Tuning a minibinder against a cyclic nucleotide-binding protein

The starting design is a helical minibinder of 65 residues that lies against a mostly helical, largely nonpolar patch on its target, a cyclic nucleotide-binding domain-containing protein from Roseicyclus sp.

The target sequence: MRKDDILGLNLDHYPRQSFGAGDVVLSDGSETDRMLVVIDGRLGIDRVSKPLGPGDIVKSIEFFGASHYAGEVRGRGPGQVAVLPRGAVRACLDAQGAMTWNLACALAIEAIAASKEHA

The starting binder: SREAAIRILVDILSSVLPFSSPEQVEKFKRLLLKGIDDEDFVDEMLRLIREGKTPEEIIEALEAR

Modelled complex:
């Protein structure tokens, strides 16, 4: 399976956002109204975490379980992300099963709640 | 695809449950493939997670259905 088919979507049909080293790709507090998928290059989440690379979903827990992203994400070099509207992601998951979207959201909410308890 | 959706669900589950082996991950993938369309199955999984059950306890409960 090609990386651009990860969600069963043709990622070529969605906008691309190019970035360079140090560019802010995702701003702290921005709405979770879209999902970013790395097509090319690397993204940095923080100093200790492994950078995201092609095929990775940017902050999937926050996308599914929160109304706003926490923290910022920057390019580690040149690259691109695909920008998938939240409604398109939901439609894709709904097509795979009646409870798929709801379960993803519920699990992500639990993950966020668990992280706050141990923060 | 359904497998891609299951992979996303399992990735999120890894943030909630302390999986101890690849075998446990595969068992959850199989459980999700069988039960994701069943509201009662999904509700039971969520209930067990919220109760703090271990991955092994959850697998046993859901396999018994």
């Amino acid at each position: 399976m090609r990386k651009d088919d990860i969600l069963g979507l043709n990622l070529d049909h969605y906008p691309r956002q190019s970035f360079g080293a140090g560019d802010v790709v995702l701003s702290d507090g921005s709405e979770t109204d879209r999902m970013l998928v790395v097509i090319d290059g690397r993204l940095g989440i923080d100093r200790v975490s492994k950078p995201l690379g092609p095929g990775d979903i940017v902050k999937s827990i926050e996308f599914f379980g929160a109304s706003h992203y926490a923290g910022e994400v920057r390019g580690r070099g040149p690259g691109q992300v695909a920008v998938l509207p939240r409604g398109a992601v939901r439609a894709c998951l709904d097509a795979q099963g009646a409870m798929t979207w709801n379960l993803a959201c519920a699990l992500a909410i639990e993950a966020i709640a668990a992280s706050k308890e141990h923060a | 695809s359904r497998e891609a959706a299951i992979r996303i669900l399992v990735d999120i589950l890894s943030s909630v449950l302390p999986f101890s082996s690849p075998e446990q991950v595969e068992k959850f993938k199989r459980l999700l493939l069988k039960g994701i369309d069943d509201e009662d199955f999904v509700d039971e999984m969520l209930r067990l997670i919220r109760e703090g059950k271990t991955p092994e306890e959850i697998i046993e409960a859901l396999e018994a259905r």

The binder's first helix lays I8, L9, I12, L13 and V16 along the patch. I36, in the second helix, sits by target M99 and T100, while the third helix brings V42 and L46 against target L103 and pairs R50 with target E110. Every structure and outcome here is a computational prediction about the interface, with nothing measured. Each mutant is compared with its parent, the best design so far.

What does I36V do? It ranks about the same, and the parent stays. Isoleucine rests against target M99, T100 and L103, whereas the smaller valine touches target G97 and hydrogen-bonds, backbone to backbone, with A98 and M99. Binder L9 picks up target T100, so gains and losses may cancel.

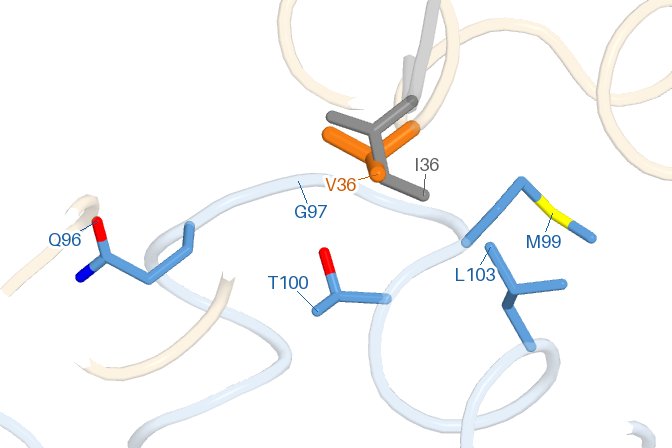
I36V, with the old side chain in gray, the new one in orange, and target residues including G97, M99 and T100 in blue. Dashes in these pictures mark polar contacts in a single prediction; the text counts only contacts that most of the models share.

How does S1I+L9Y fare? Predicted affinity decreases sharply. Position 1 only grazes the target either way. In the first helix, Y9 keeps leucine's contacts with target L103 and A104, adding L107 and a hydrogen bond to the T100 backbone. But the binder shifts, and its R2 and A5 lose contacts with target Q96. The ring may be too bulky for this spot.

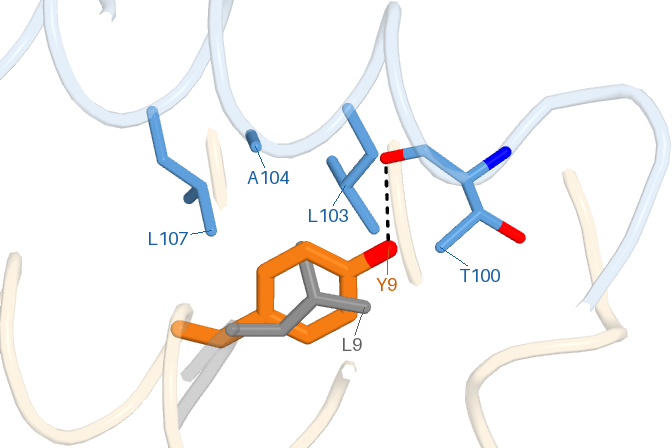
L9Y among target T100, L103, A104 and L107.

What about V42A+R50Y, both in the third helix? This mutant ranks better and becomes the parent. A42 still meets target M99 and L103, and Y50 lies against target E110 without arginine's salt bridge. Binder I36 gains a backbone hydrogen bond to target A98 and loses touch with L103. A smaller residue at 42 may let the neighboring backbone settle, though neither substitution is tested alone.

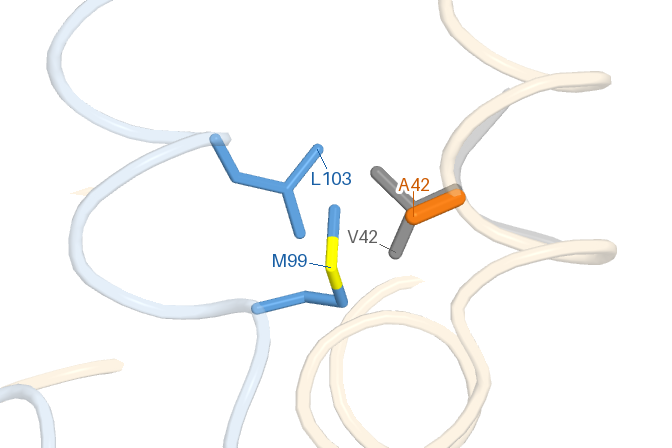
V42A beside target M99 and L103.

What happens with I12Q+E39V? It ranks far worse, and the binder cannot be placed reliably. In the parent, I12 nestles among target I61, F64, A104, L107 and A108, while E39 in the third helix touches target M99. Burying a polar amide in such oily surroundings is a plausible cause, but E39V may contribute.

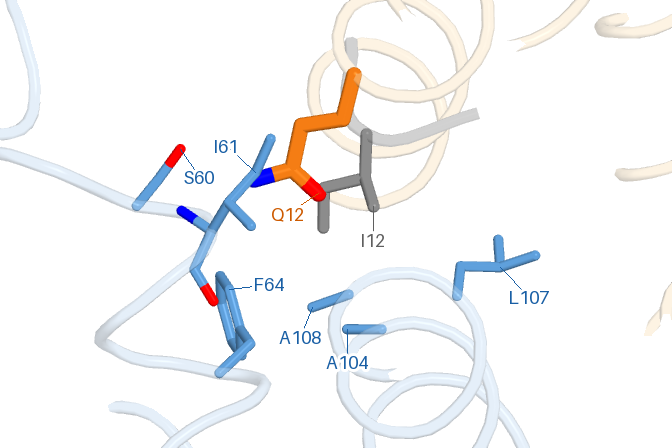
I12Q laid onto the parent's pose, amid target I61, F64, A104, L107 and A108.

Does V16Y change anything? Predicted affinity holds roughly steady, so valine stays. Tyrosine retains the contacts with target E110 and A111, reaches A114 and hydrogen-bonds to the L107 backbone. This part of the first helix seems to have room for a ring without profiting from it.

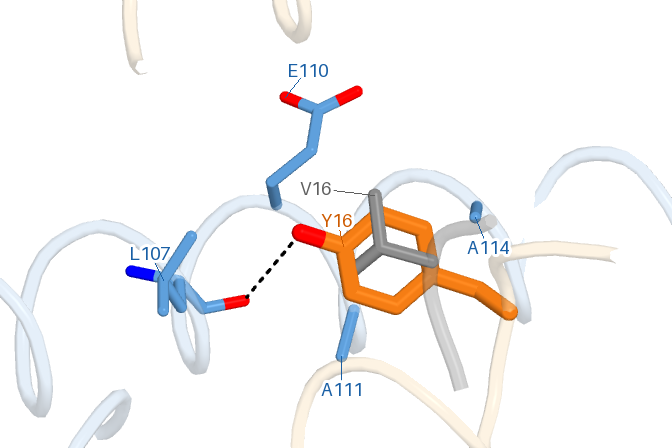
V16Y alongside target L107, E110, A111 and A114.

Where does L46M+I49L land? The pair is predicted to diminish binding. In the third helix, M46 meets target L103, A106 and L107 just as leucine does, and position 49 remains at the fringe. The contacts do not explain the loss.

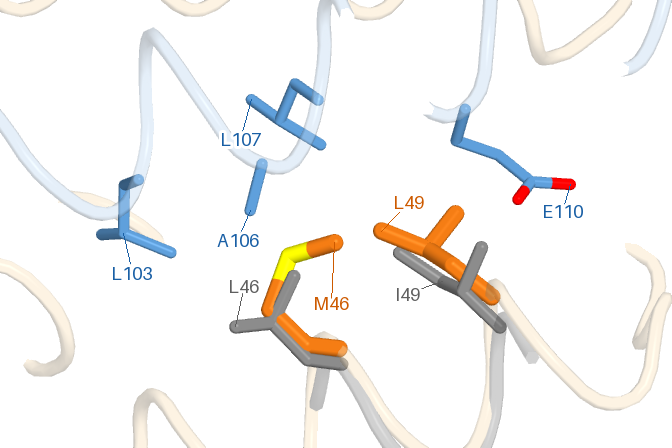
L46M+I49L facing target L103, A106, L107 and E110.

And S1R+I36M? The ranking hardly moves, and neither substitution is kept. R1 finds no lasting partner. M36 preserves the backbone hydrogen bonds to target A98 and M99 and the contact with T100, and also reaches Q96. Backbone bonds need no particular side chain, which may explain the tolerance.

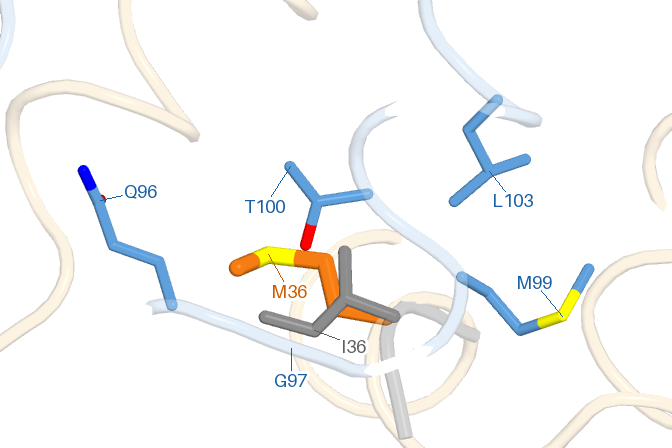
I36M near target Q96, M99 and T100.

What does the charge reversal R7E do? It leaves predicted binding essentially unchanged, and the parent stands. R7, in the first helix, only brushes target D5, and glutamate makes no persistent contact, so there is probably little interaction to lose.

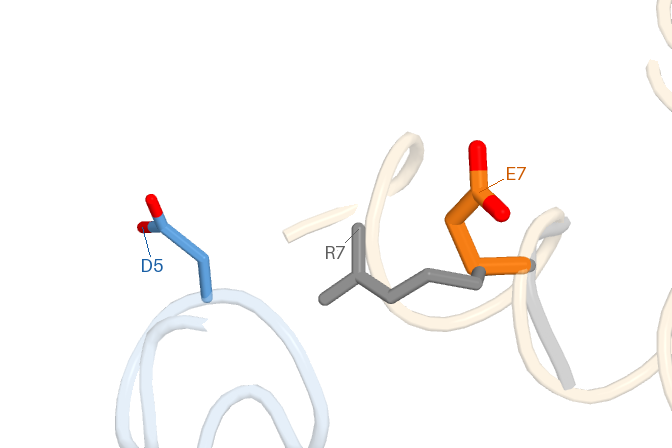
R7E and target D5.

How about L9F+S15K, both in the first helix? Predicted affinity decreases steeply, and no dependable binding pose emerges. The parent's L9 fits against target L103 and A104, while its S15 skims target I61 and A111. As with tyrosine, a ring at 9 may crowd the interface, although each ring comes with another substitution.

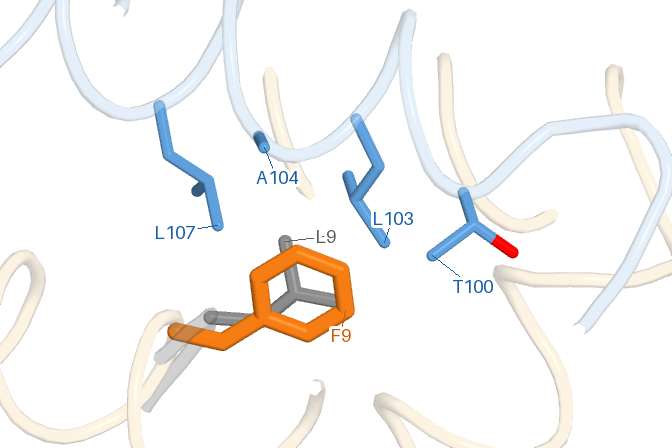
L9F with target T100, L103, A104 and L107.

What comes of I8L+Y50R? It is predicted to boost binding, and both substitutions carry forward. L8 keeps target L7 and F64 while exchanging I57 for L93, and the returning R50 restores the salt bridge to target E110. Leucine's different branching, the charge pair or both could be responsible.

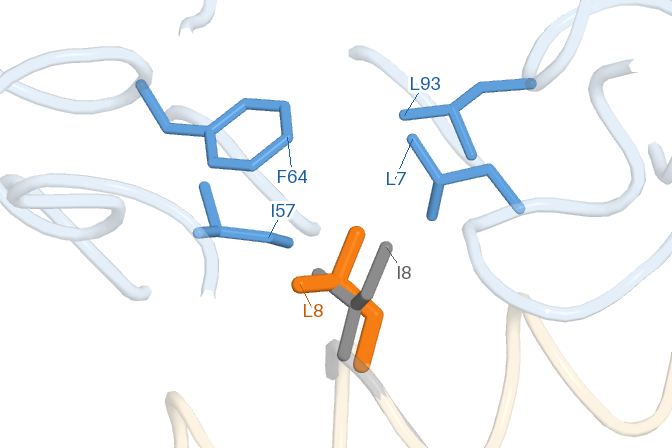
I8L among target L7, I57, F64 and L93.

How does L8M+L46I compare with this parent? It ranks far worse. The longer M8 extends to target M35 and V89, but I46 gives up leucine's hold on target L103, A106 and L107. The binder moves, separating its I12 from target I61 and its V16 from target E110. Both substitutions are nonpolar, which suggests that shape matters as well as greasiness.

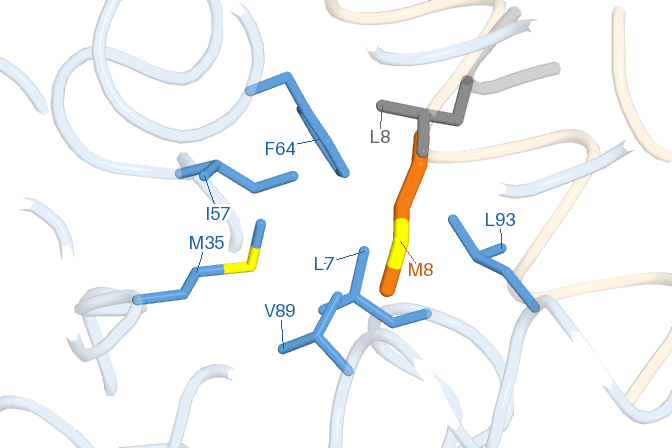
L8M with target L7, M35, F64, V89 and L93.

What is the effect of S1L+I36T? Predicted affinity decreases. T36 keeps the backbone bonds to target A98 and M99 and the contact with T100. L1 loses serine's glancing contacts, and binder R2 loses a backbone hydrogen bond to target Q96. The cost could lie at the binder's tip or in placing a hydroxyl at 36, where nonpolar replacements are tolerated.

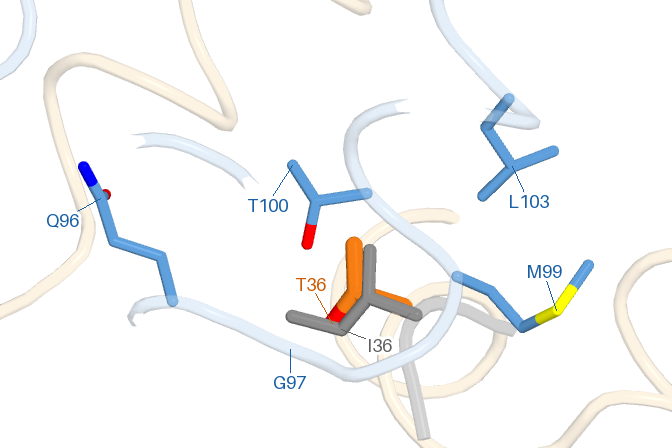
I36T beside target G97, M99 and T100.

What does L9Q do on its own? The mutant ranks worse. Glutamine still touches target L103 and A104, adding L107 and a hydrogen bond to the T100 backbone. However, binder L8 loses target L93, and binder L13 loses target L107. The new bond probably cannot repay the disturbed packing and the burial of a polar group.

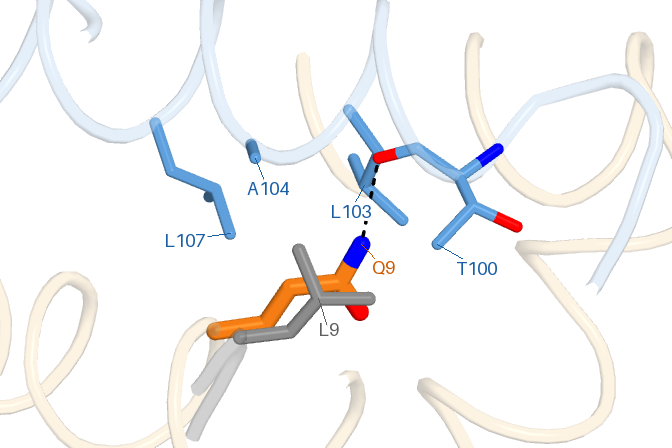
L9Q next to target T100, L103, A104 and L107.

And A4Y+G35Y, in the first and second helices? This pair is predicted to diminish binding greatly. Where alanine meets target L7, Y4 also spreads over D5, G8 and Q96. Y35 presses on target M99, N102 and L103, a surface glycine scarcely reaches. The pose changes and binder R2 and A5 lose contacts with target Q96, as though the added bulk levers the binder out of place.

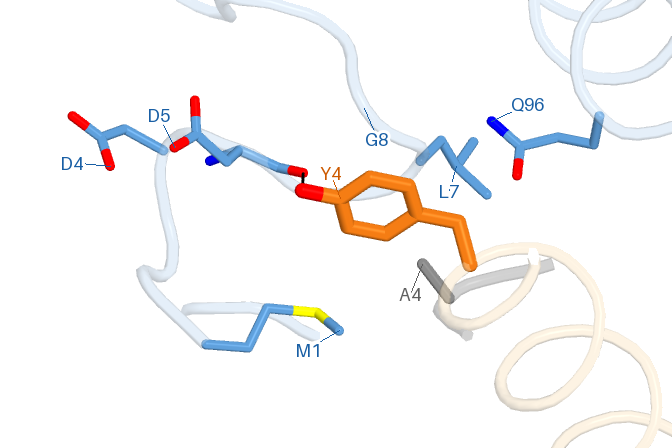
A4Y near target D5, L7, G8 and Q96.

What about A4P? Predicted affinity increases, and proline is kept. P4 holds on to target L7 and adds G8, while a backbone hydrogen bond to target Q96 passes from binder R2 to A5. Proline is often comfortable in a helix's first turn, and its compact ring may steady that turn while fitting against the target's loop.

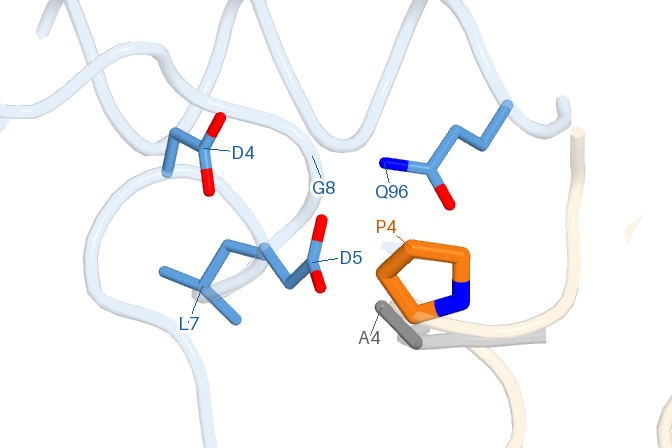
A4P near target L7, G8 and Q96.

How does E3D+I36V fare? It ranks about level with the parent, so neither substitution carries forward. Position 3, in the first helix, has no lasting contact with the target as either glutamate or aspartate. V36 keeps isoleucine's backbone hydrogen bonds to target A98 and M99 and its contact with T100, and binder R2 now leans on target Q96. Both changes are conservative and seem to leave the interface largely intact.

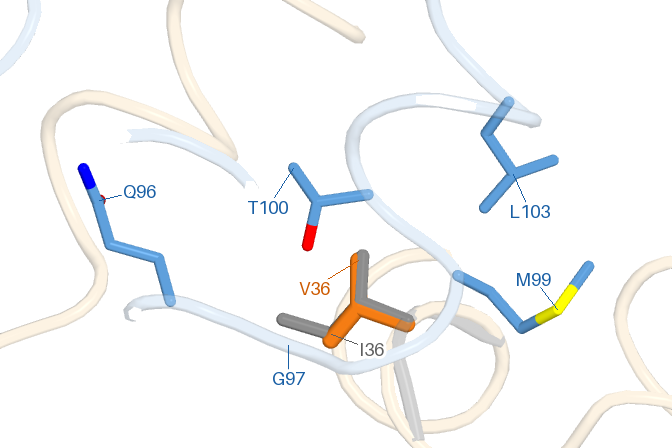
I36V beside target Q96, G97, M99, T100 and L103.

The best design overall is A4P+I8L+V42A, which ranks far better than the start and has a confidently predicted interface.

Its sequence: SREPAIRLLVDILSSVLPFSSPEQVEKFKRLLLKGIDDEDFADEMLRLIREGKTPEEIIEALEAR

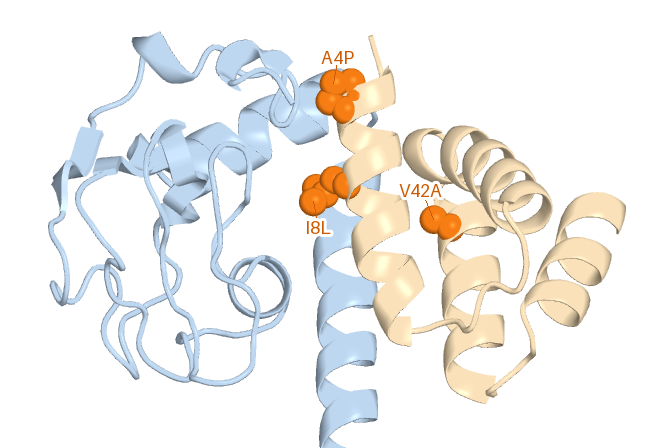
The final complex, with the target in pale blue, the binder in pale orange and the side chains of A4P+I8L+V42A as orange spheres.

Against this target, the predictions favor a closely fitted aliphatic face. Binder L8, L9, I12 and L13 cover the nonpolar surface around target F64, L93, L103, A104 and L107, supported by binder L46 and a small residue at 42. Position 36 supplies backbone hydrogen bonds to target A98 and M99 and accepts isoleucine, valine or methionine. At the edges, the favored design has proline at 4, hydrogen bonds from its first helix to target Q96, and arginine at 50 opposite target E110, while binder positions 3, 7 and 16 allow some freedom.

The predictions disfavor glutamine at 9. With less certainty, because these substitutions come in pairs, they also argue against aromatic rings at 4, 9 and 35, polar side chains at 12 and 36, methionine at 8, and replacing leucine at 46. Extra contacts seem to be worth little when they displace the packing already there.